# Recognizing a tyrosine on a Sel1 repeat protein

A tyrosine projects from a helix at the center of this site, with acidic side chains close by. It belongs to a Sel1 repeat family protein from an unclassified Rhodanobacter, and the sequence shown may be one domain of that protein.

Target: MLQGSSAFSHSQDPKLTFRRRTQSLEFVRLGEIEMHGLWLFVFAFQAAAAAPIPHGGVSKVGAAPVELTSSVEQLSVDASMGDAVAASLLSDYFRYEKNYDARWKYWALIAAENGYPASQFDEYNILRVSNDPTSQRRAYYWLKRSALAGYDGAVVELRRCFPHDNFEHHTDGCLGPEAD

Starting minibinder, 65 residues: MGPDPSMDKAEALRALREEVREVVEELRRAGDVENIEKAAYRIIYVYNKSGAPWFFDAEDVEDLL

The predicted pose of the binder on its target:
């Protein structure tokens, strides 16, 4: 049963301060709190070997964890007061470290509303697959906001999906439930 | 390293699934089944943060877990 729905080649230096490696984030969709069973978020096996594991995006045991710049509580305060970066970190934490916990969509929306371009692209992707026309119009709105903010993925997607720059003449498959 | 951002969505999905398959095999060989989903989700994170026009979800890999 196929159902589904996960680079950057050149970091740009946001700095999540973890220039050293990867960036951060997490959760599940808001309208649907579905975790496939509750498997515990248990640390992977003990270090595989005595030798250090080489760094890199994906190694023998997977990518590095999402790292928060402060506590979830402090990030929640900051995000609630309009810090889009804090909201985006919480979104990724709940999505990718907490098994797509439904809070990821809550914080993604807050990040998008406060101008975080990647989260605006997330909102497009969340809403575009709905069969609700109002949600599809909101998806188009969020895609435009993300592209105007310079998010490369949104610029490419806007050109592909809305080549006439309007909602009514969209490319097949860009709005509505995915056929797969 | 992250995924090649020049891949189209279908190519990226195939690459994502292959990386997940490899990690799952590795973890099963080690007997570490409790960390399979976490490892898969972190790979999805790497792809989704690439800046390319992808948006992968847990369902894109769930049959591999």
């Amino acid at each position: 049963m196929l159902q589904g729905s996960s680079a950057f080649s050149h970091s740009q230096d946001p700095k999540l301060t973890f220039r050293r490696r990867t960036q951060s984030l997490e959760f599940v969709r808001l309208g649907e709190i579905e975790m496939h069973g509750l498997w515990l978020f248990v640390f992977a096996f003990q270090a595989a070997a005595a030798a250090p594991i080489p760094h890199g995006g994906v190694s023998k045991v997977g990518a590095a964890p999402v790292e928060l710049t402060s506590s979830v509580e402090q990030l929640s305060v900051d995000a609630s007061m309009g810090d889009a970066v804090a909201a985006s970190l919480l979104s990724d934490y709940f999505r990718y470290e907490k098994n797509y916990d439904a809070r990821w969509k809550y914080w993604a929306l807050i990040a998008a509303e406060n101008g975080y371009p990647a989260s605006q692209f997330d909102e497009y992707n969340i809403l575009r697959v709905s069969n609700d026309p109002t949600s599809q119009r909101r998806a188009y709105y969020w895609l435009k906001r993300s592209a105007l903010a310079g998010y490369d993925g949104a610029v490419v997607e806007l050109r592909r999906c809305f080549p006439h720059d309007n909602f009514e003449h969209h490319t097949d498959g860009c709005l509505g439930p995915e056929a797969d | 390293m992250g995924p090649d951002p020049s891949m189209d969505k279908a190519e990226a999905l195939r690459a994502l699934r292959e990386e997940v398959r490899e990690v799952v095999e590795e973890l099963r060989r080690a007997g570490d089944v409790e960390n399979i989903e976490k490892a898969a989700y972190r790979i999805i994170y790497v792809y989704n943060k690439s800046g390319a026009p992808w948006f992968f979800d847990a369902e894109d890999v769930e049959d591999l877990l």

The structures here are predicted, and each verdict on binding is computed from their interfaces rather than measured.

The tyrosine is target Y96. Helix 2 of the binder lies across it and reaches the target's D92 and E97, while the following loop meets target G153 and W104. Every change is made in the binder, and each design is compared with the parent sequence, the best one so far.

## The periphery and the rim at N99

L27→I + E34→K greatly reduces predicted binding. Neither L27 in helix 1 nor E34 in the next loop has a steady target contact, yet the design cannot be placed with confidence. The contacts offer no explanation.

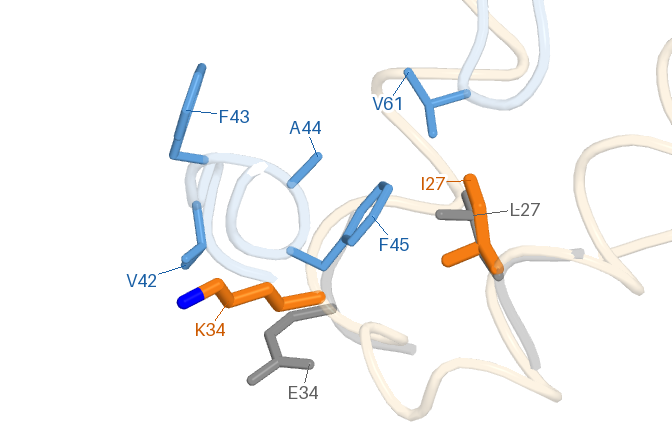
L27→I + E34→K near target V42, F43, A44, F45 and V61, with old side chains gray, new ones orange and target residues blue. Here and below, any dashes link polar atoms that lie close in one sampled model; only those that persist from model to model count as bonds in the text.

M1→Q + G2→Y + E37→K is computed to be favorable and becomes the parent sequence. The N-terminus, previously without steady contacts, now reaches the target: Q1 brushes I53, P54, G56 and G57, and Y2 rests against Q12. Position 37 grazes target N99 with either charge. The binder shifts, and its K9 loses a salt bridge to target E178. The added contact may help, but no single change can be credited.

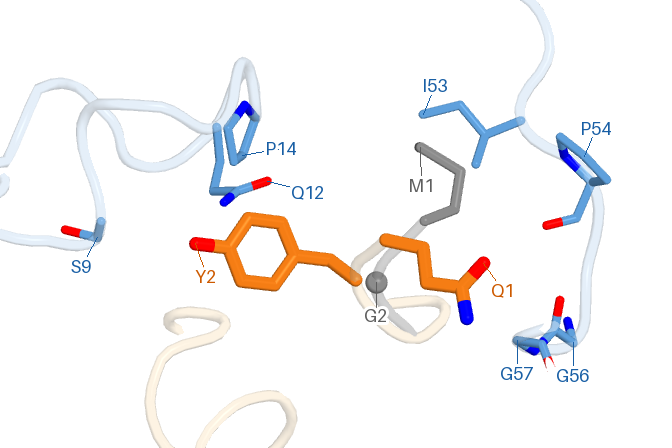
M1→Q + G2→Y with target Q12, I53, P54, G56 and G57.

With L27→I + K37→A, predicted binding falls sharply. Alanine shortens a side chain that only skims target N99, and no reliable pose emerges. Both designs containing I27 fare badly, perhaps because a β-branched residue suits helix 1 less well, but it is never tested alone.

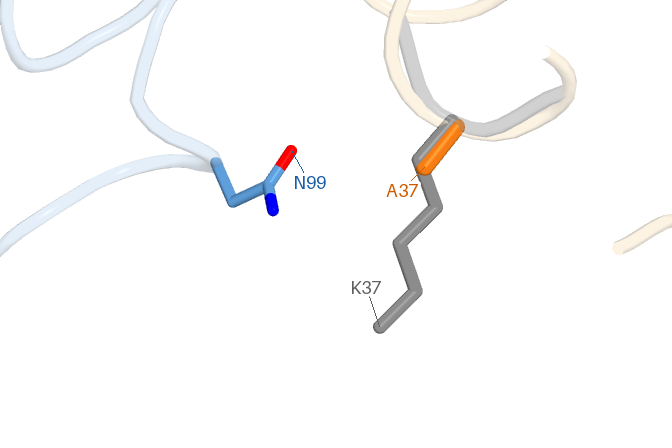
K37→A beside target N99.

A30→S improves predicted binding and is carried forward. This helix 1 position makes no lasting target contact as either alanine or serine. The pose moves, so the hydroxyl presumably acts indirectly.

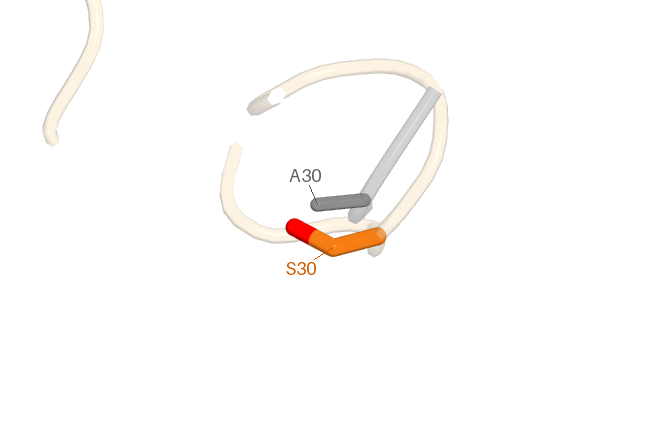
A30→S, with no target residue close enough to be drawn.

## The D92–Y96 helix and the G153 patch

V33→T + Y45→R is computed to be favorable, and both changes enter the parent sequence. Loop position 33 stays clear of the target. In helix 2, Y45 lies against target V66, D92 and Y96. Arginine keeps the packing on V66 and Y96 and forms a salt bridge with D92, plausibly because its long stem can cover nonpolar surface while its tip pairs with the acid. As the binder resettles, its R42 gains contact with target A64 and its V23 loses packing on target V61.

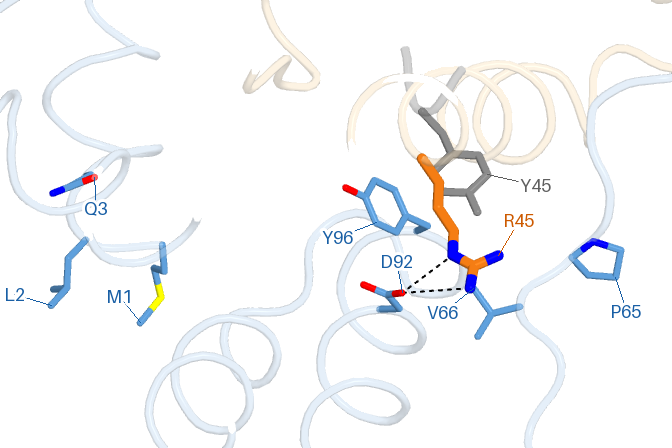
Y45→R among target P65, V66, D92 and Y96.

P53→A on its own is computed to be strongly unfavorable. The proline, in the loop after helix 2, sits against target G153 and V156, and with alanine the model finds no convincing pose. The ring probably both covers this patch and stiffens the loop, and a methyl group does neither well.

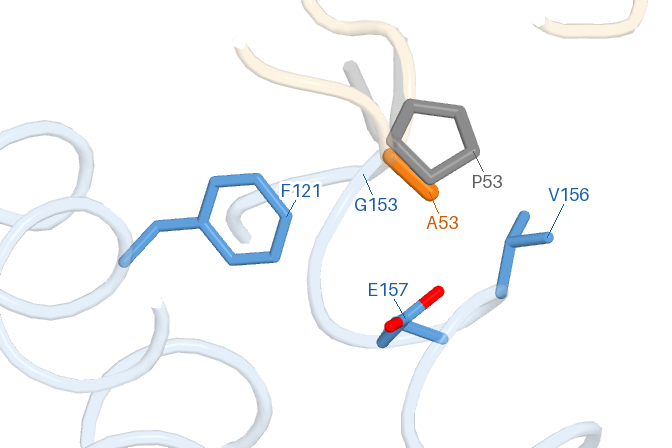
P53→A near target F121, G153, V156 and E157.

For R45→N + A58→W + D60→E, predicted binding is greatly reduced. No dependable pose remains. Asparagine lacks the reach and charge that R45 offers target D92, and tryptophan may be too bulky where A58, in helix 3, meets target Y100. D60 has no steady partner. Either of the first two changes could account for the loss.

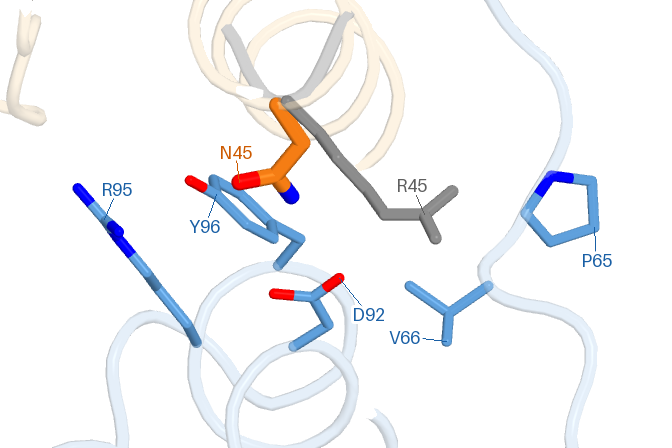
R45→N beside target V66, D92, R95 and Y96.

L13→H + I44→R + A58→S also proves highly unfavorable in the computation. In the parent sequence, I44 presses on target Y96 and A58 on target Y100, while L13 lies outside the interface. Making both contacts polar may spoil the cover over these rings, although the placement is too uncertain to confirm it.

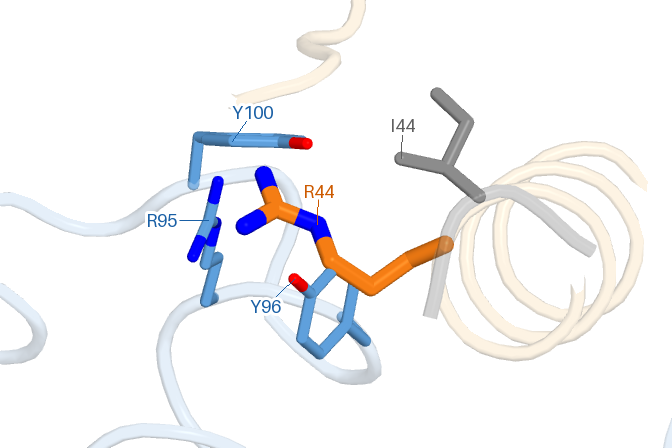
I44→R near target R95, Y96 and Y100.

R14→E + R17→P + K49→E brings a large drop in predicted binding. The complex has no trustworthy pose, and two causes are plausible. Glutamate replaces the K49 salt bridge to target D92 with a like charge, and proline may disrupt helix 1. Neither of the original arginines holds on to the target.

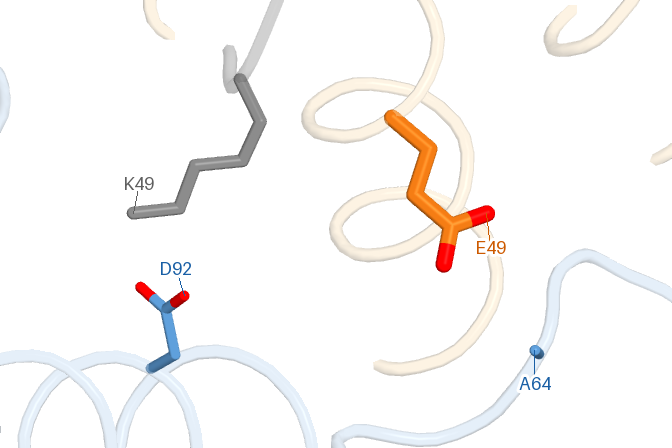
K49→E with target A64 and D92.

## Helix 1 and the edges of the central contact

Predicted binding is improved by Y2→F + E11→D + R14→D, which becomes the new parent sequence. By this stage Y2 no longer rests on target Q12, and none of these positions touches the target consistently before or after. Helix 1 becomes more acidic and the pose shifts, but the contacts leave the gain unexplained.

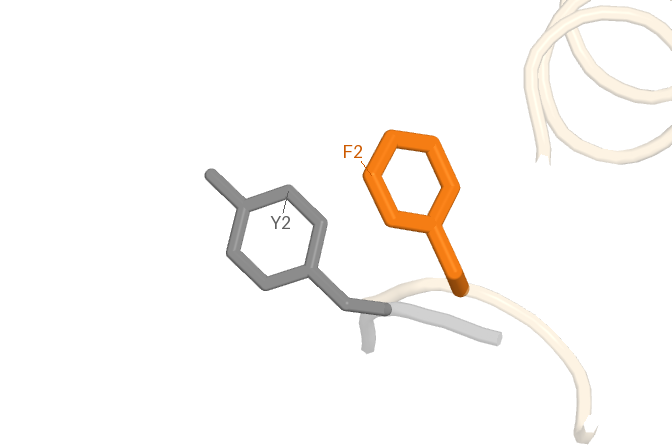
Y2→F, with no target residue near enough to appear.

D14→R + R45→Y, restoring two starting residues, reduces predicted binding severely. Position 14 remains out of contact. In the shifted pose, Y45 again packs against target V66, D92 and Y96, but it cannot form the salt bridge. This agrees with a preference for arginine at 45, though the change at 14 may contribute.

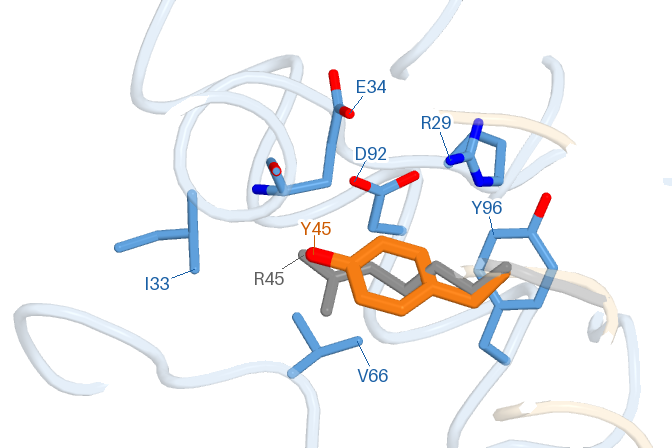
R45→Y with target V66, D92 and Y96.

V23→M + A52→N is computed to be unfavorable. In helix 1, V23 lightly touches target V61 and G62, whereas methionine keeps no steady contact. In the loop, N52 retains alanine's glancing contacts with target F121 and G153 and adds another with Y151. The binder moves, and the larger side chains apparently gain no firm packing.

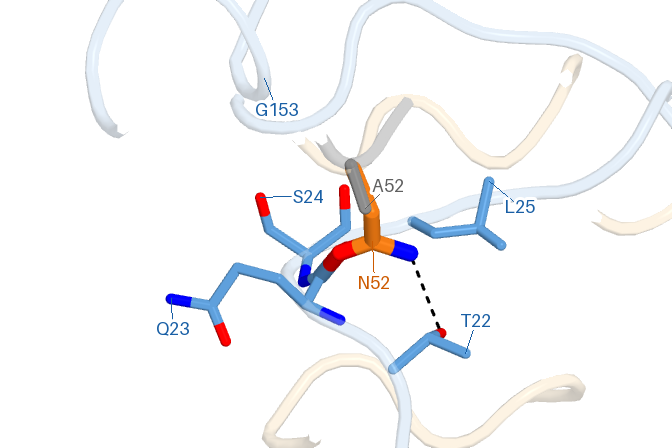
A52→N near target T22, Q23, S24, L25 and G153.

## Helix 2 along Y96 and E97

With E18→D + I44→F, predicted binding is much reduced. No confident placement is found. E18 has no regular target partner, which points to the isoleucine on target Y96. Phenylalanine is also hydrophobic, so shape may matter here, as both arginine and phenylalanine could crowd the space. Aspartate might also weaken helix 1.

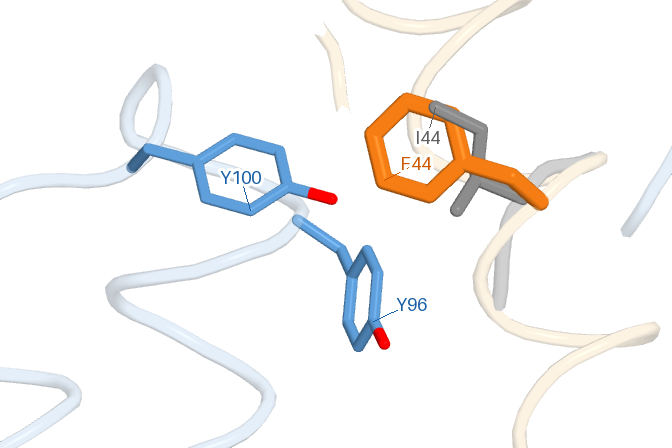
I44→F beside target Y96 and Y100.

D8→L + D11→Y + R45→N is computed to be very unfavorable. Positions 8 and 11 stay off the target. N45 still touches target Y96 but gives up the V66 packing and the D92 salt bridge, as expected of a short, neutral side chain. The displaced binder gains contacts from its P5 to target R160 and its Y47 to target P54, which evidently do not compensate.

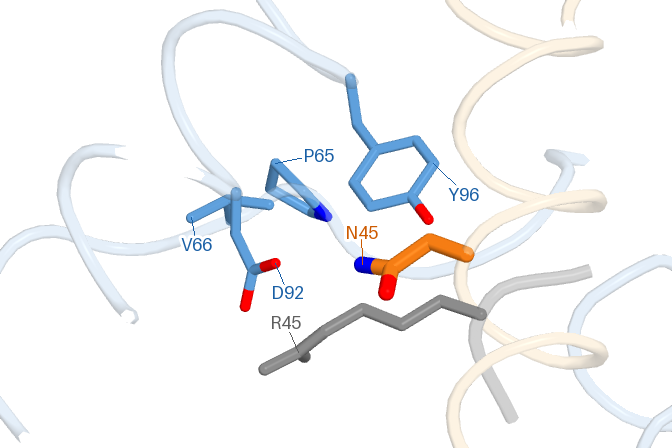
R45→N among target P65, V66, D92 and Y96.

Y41→I reduces predicted binding. Isoleucine meets the same target residues as tyrosine, namely Y96, N99 and Y100. However, the binder shifts, its I44 leaves Y96, and its R45 loses the bridge to D92. The broad ring therefore seems to hold helix 2 where its neighbors can make their contacts.

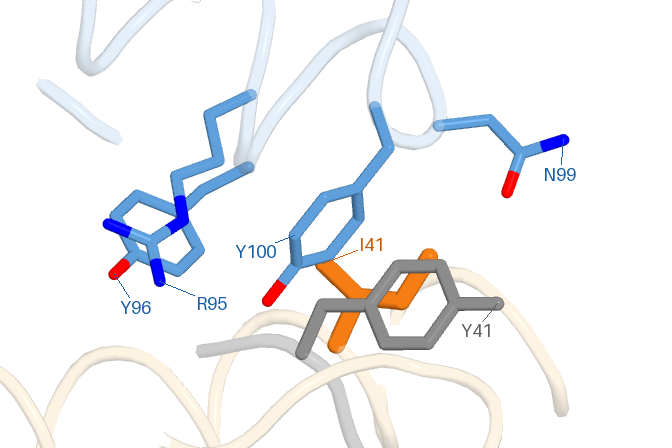
Y41→I with target R95, Y96, N99 and Y100.

Predicted binding is likewise reduced for A10→V + L13→Q + R42→A. The two helix 1 positions have no steady contacts either way. R42 lies along target A63, A64 and P65 and pairs with E97, whereas alanine merely grazes A63. In the altered pose, binder R45 trades its D92 salt bridge for a hydrogen bond to the backbone of target A64. The loss of both charge pairs is the likeliest cause.

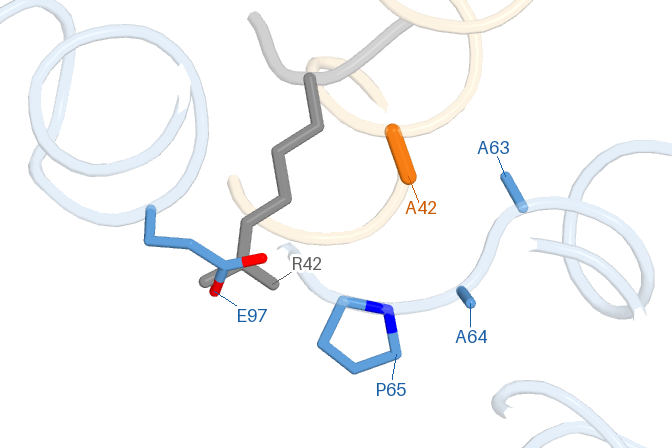
R42→A beside target A63, A64, P65 and E97.

## What the site asks of a binder

The best design is the one that introduces Y2→F + E11→D + R14→D. It also carries Q1, S30, T33, K37 and R45 from earlier designs. Its interface is modelled with confidence, and its predicted binding is greatly improved over the start.

Final sequence: QFPDPSMDKADALDALREEVREVVEELRRSGDTENIKKAAYRIIRVYNKSGAPWFFDAEDVEDLL

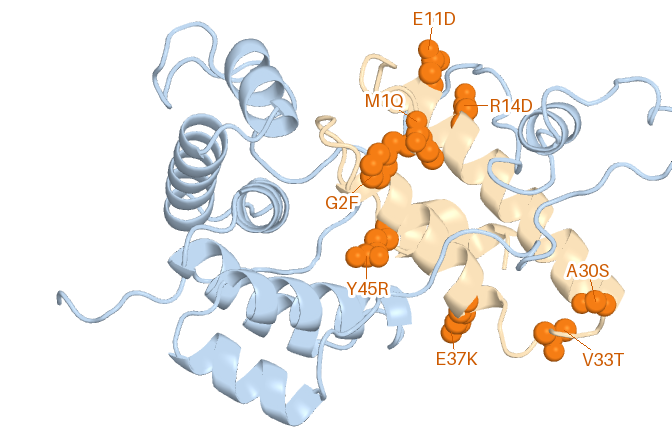
The whole final complex, with the target pale blue, the binder pale orange and side chains that differ from the start as orange spheres.

The predictions favor a helix that surrounds target Y96 with an aromatic ring at 41, a compact branched side chain at 44 and a hydrogen bond from N48. Long, positive side chains flank it: binder R42 pairs with target E97, and R45 and K49 with target D92. In helix 3, the small A58 fits against target Y100.

Between these helices, the predictions favor proline at 53, against target G153 and V156. Binder G51 and F56 use their backbones to hydrogen-bond with target G153 and R95, and F55 packs on target W104, D122 and N125. These three, like N48, persist without being tested.

The clearest changes to avoid, each computed to be unfavorable alone, are alanine at 53 and isoleucine at 41. Evidence from combined changes also argues against removing positive charge at 42, 45 or 49, and against extra bulk or polarity at 44 and 58.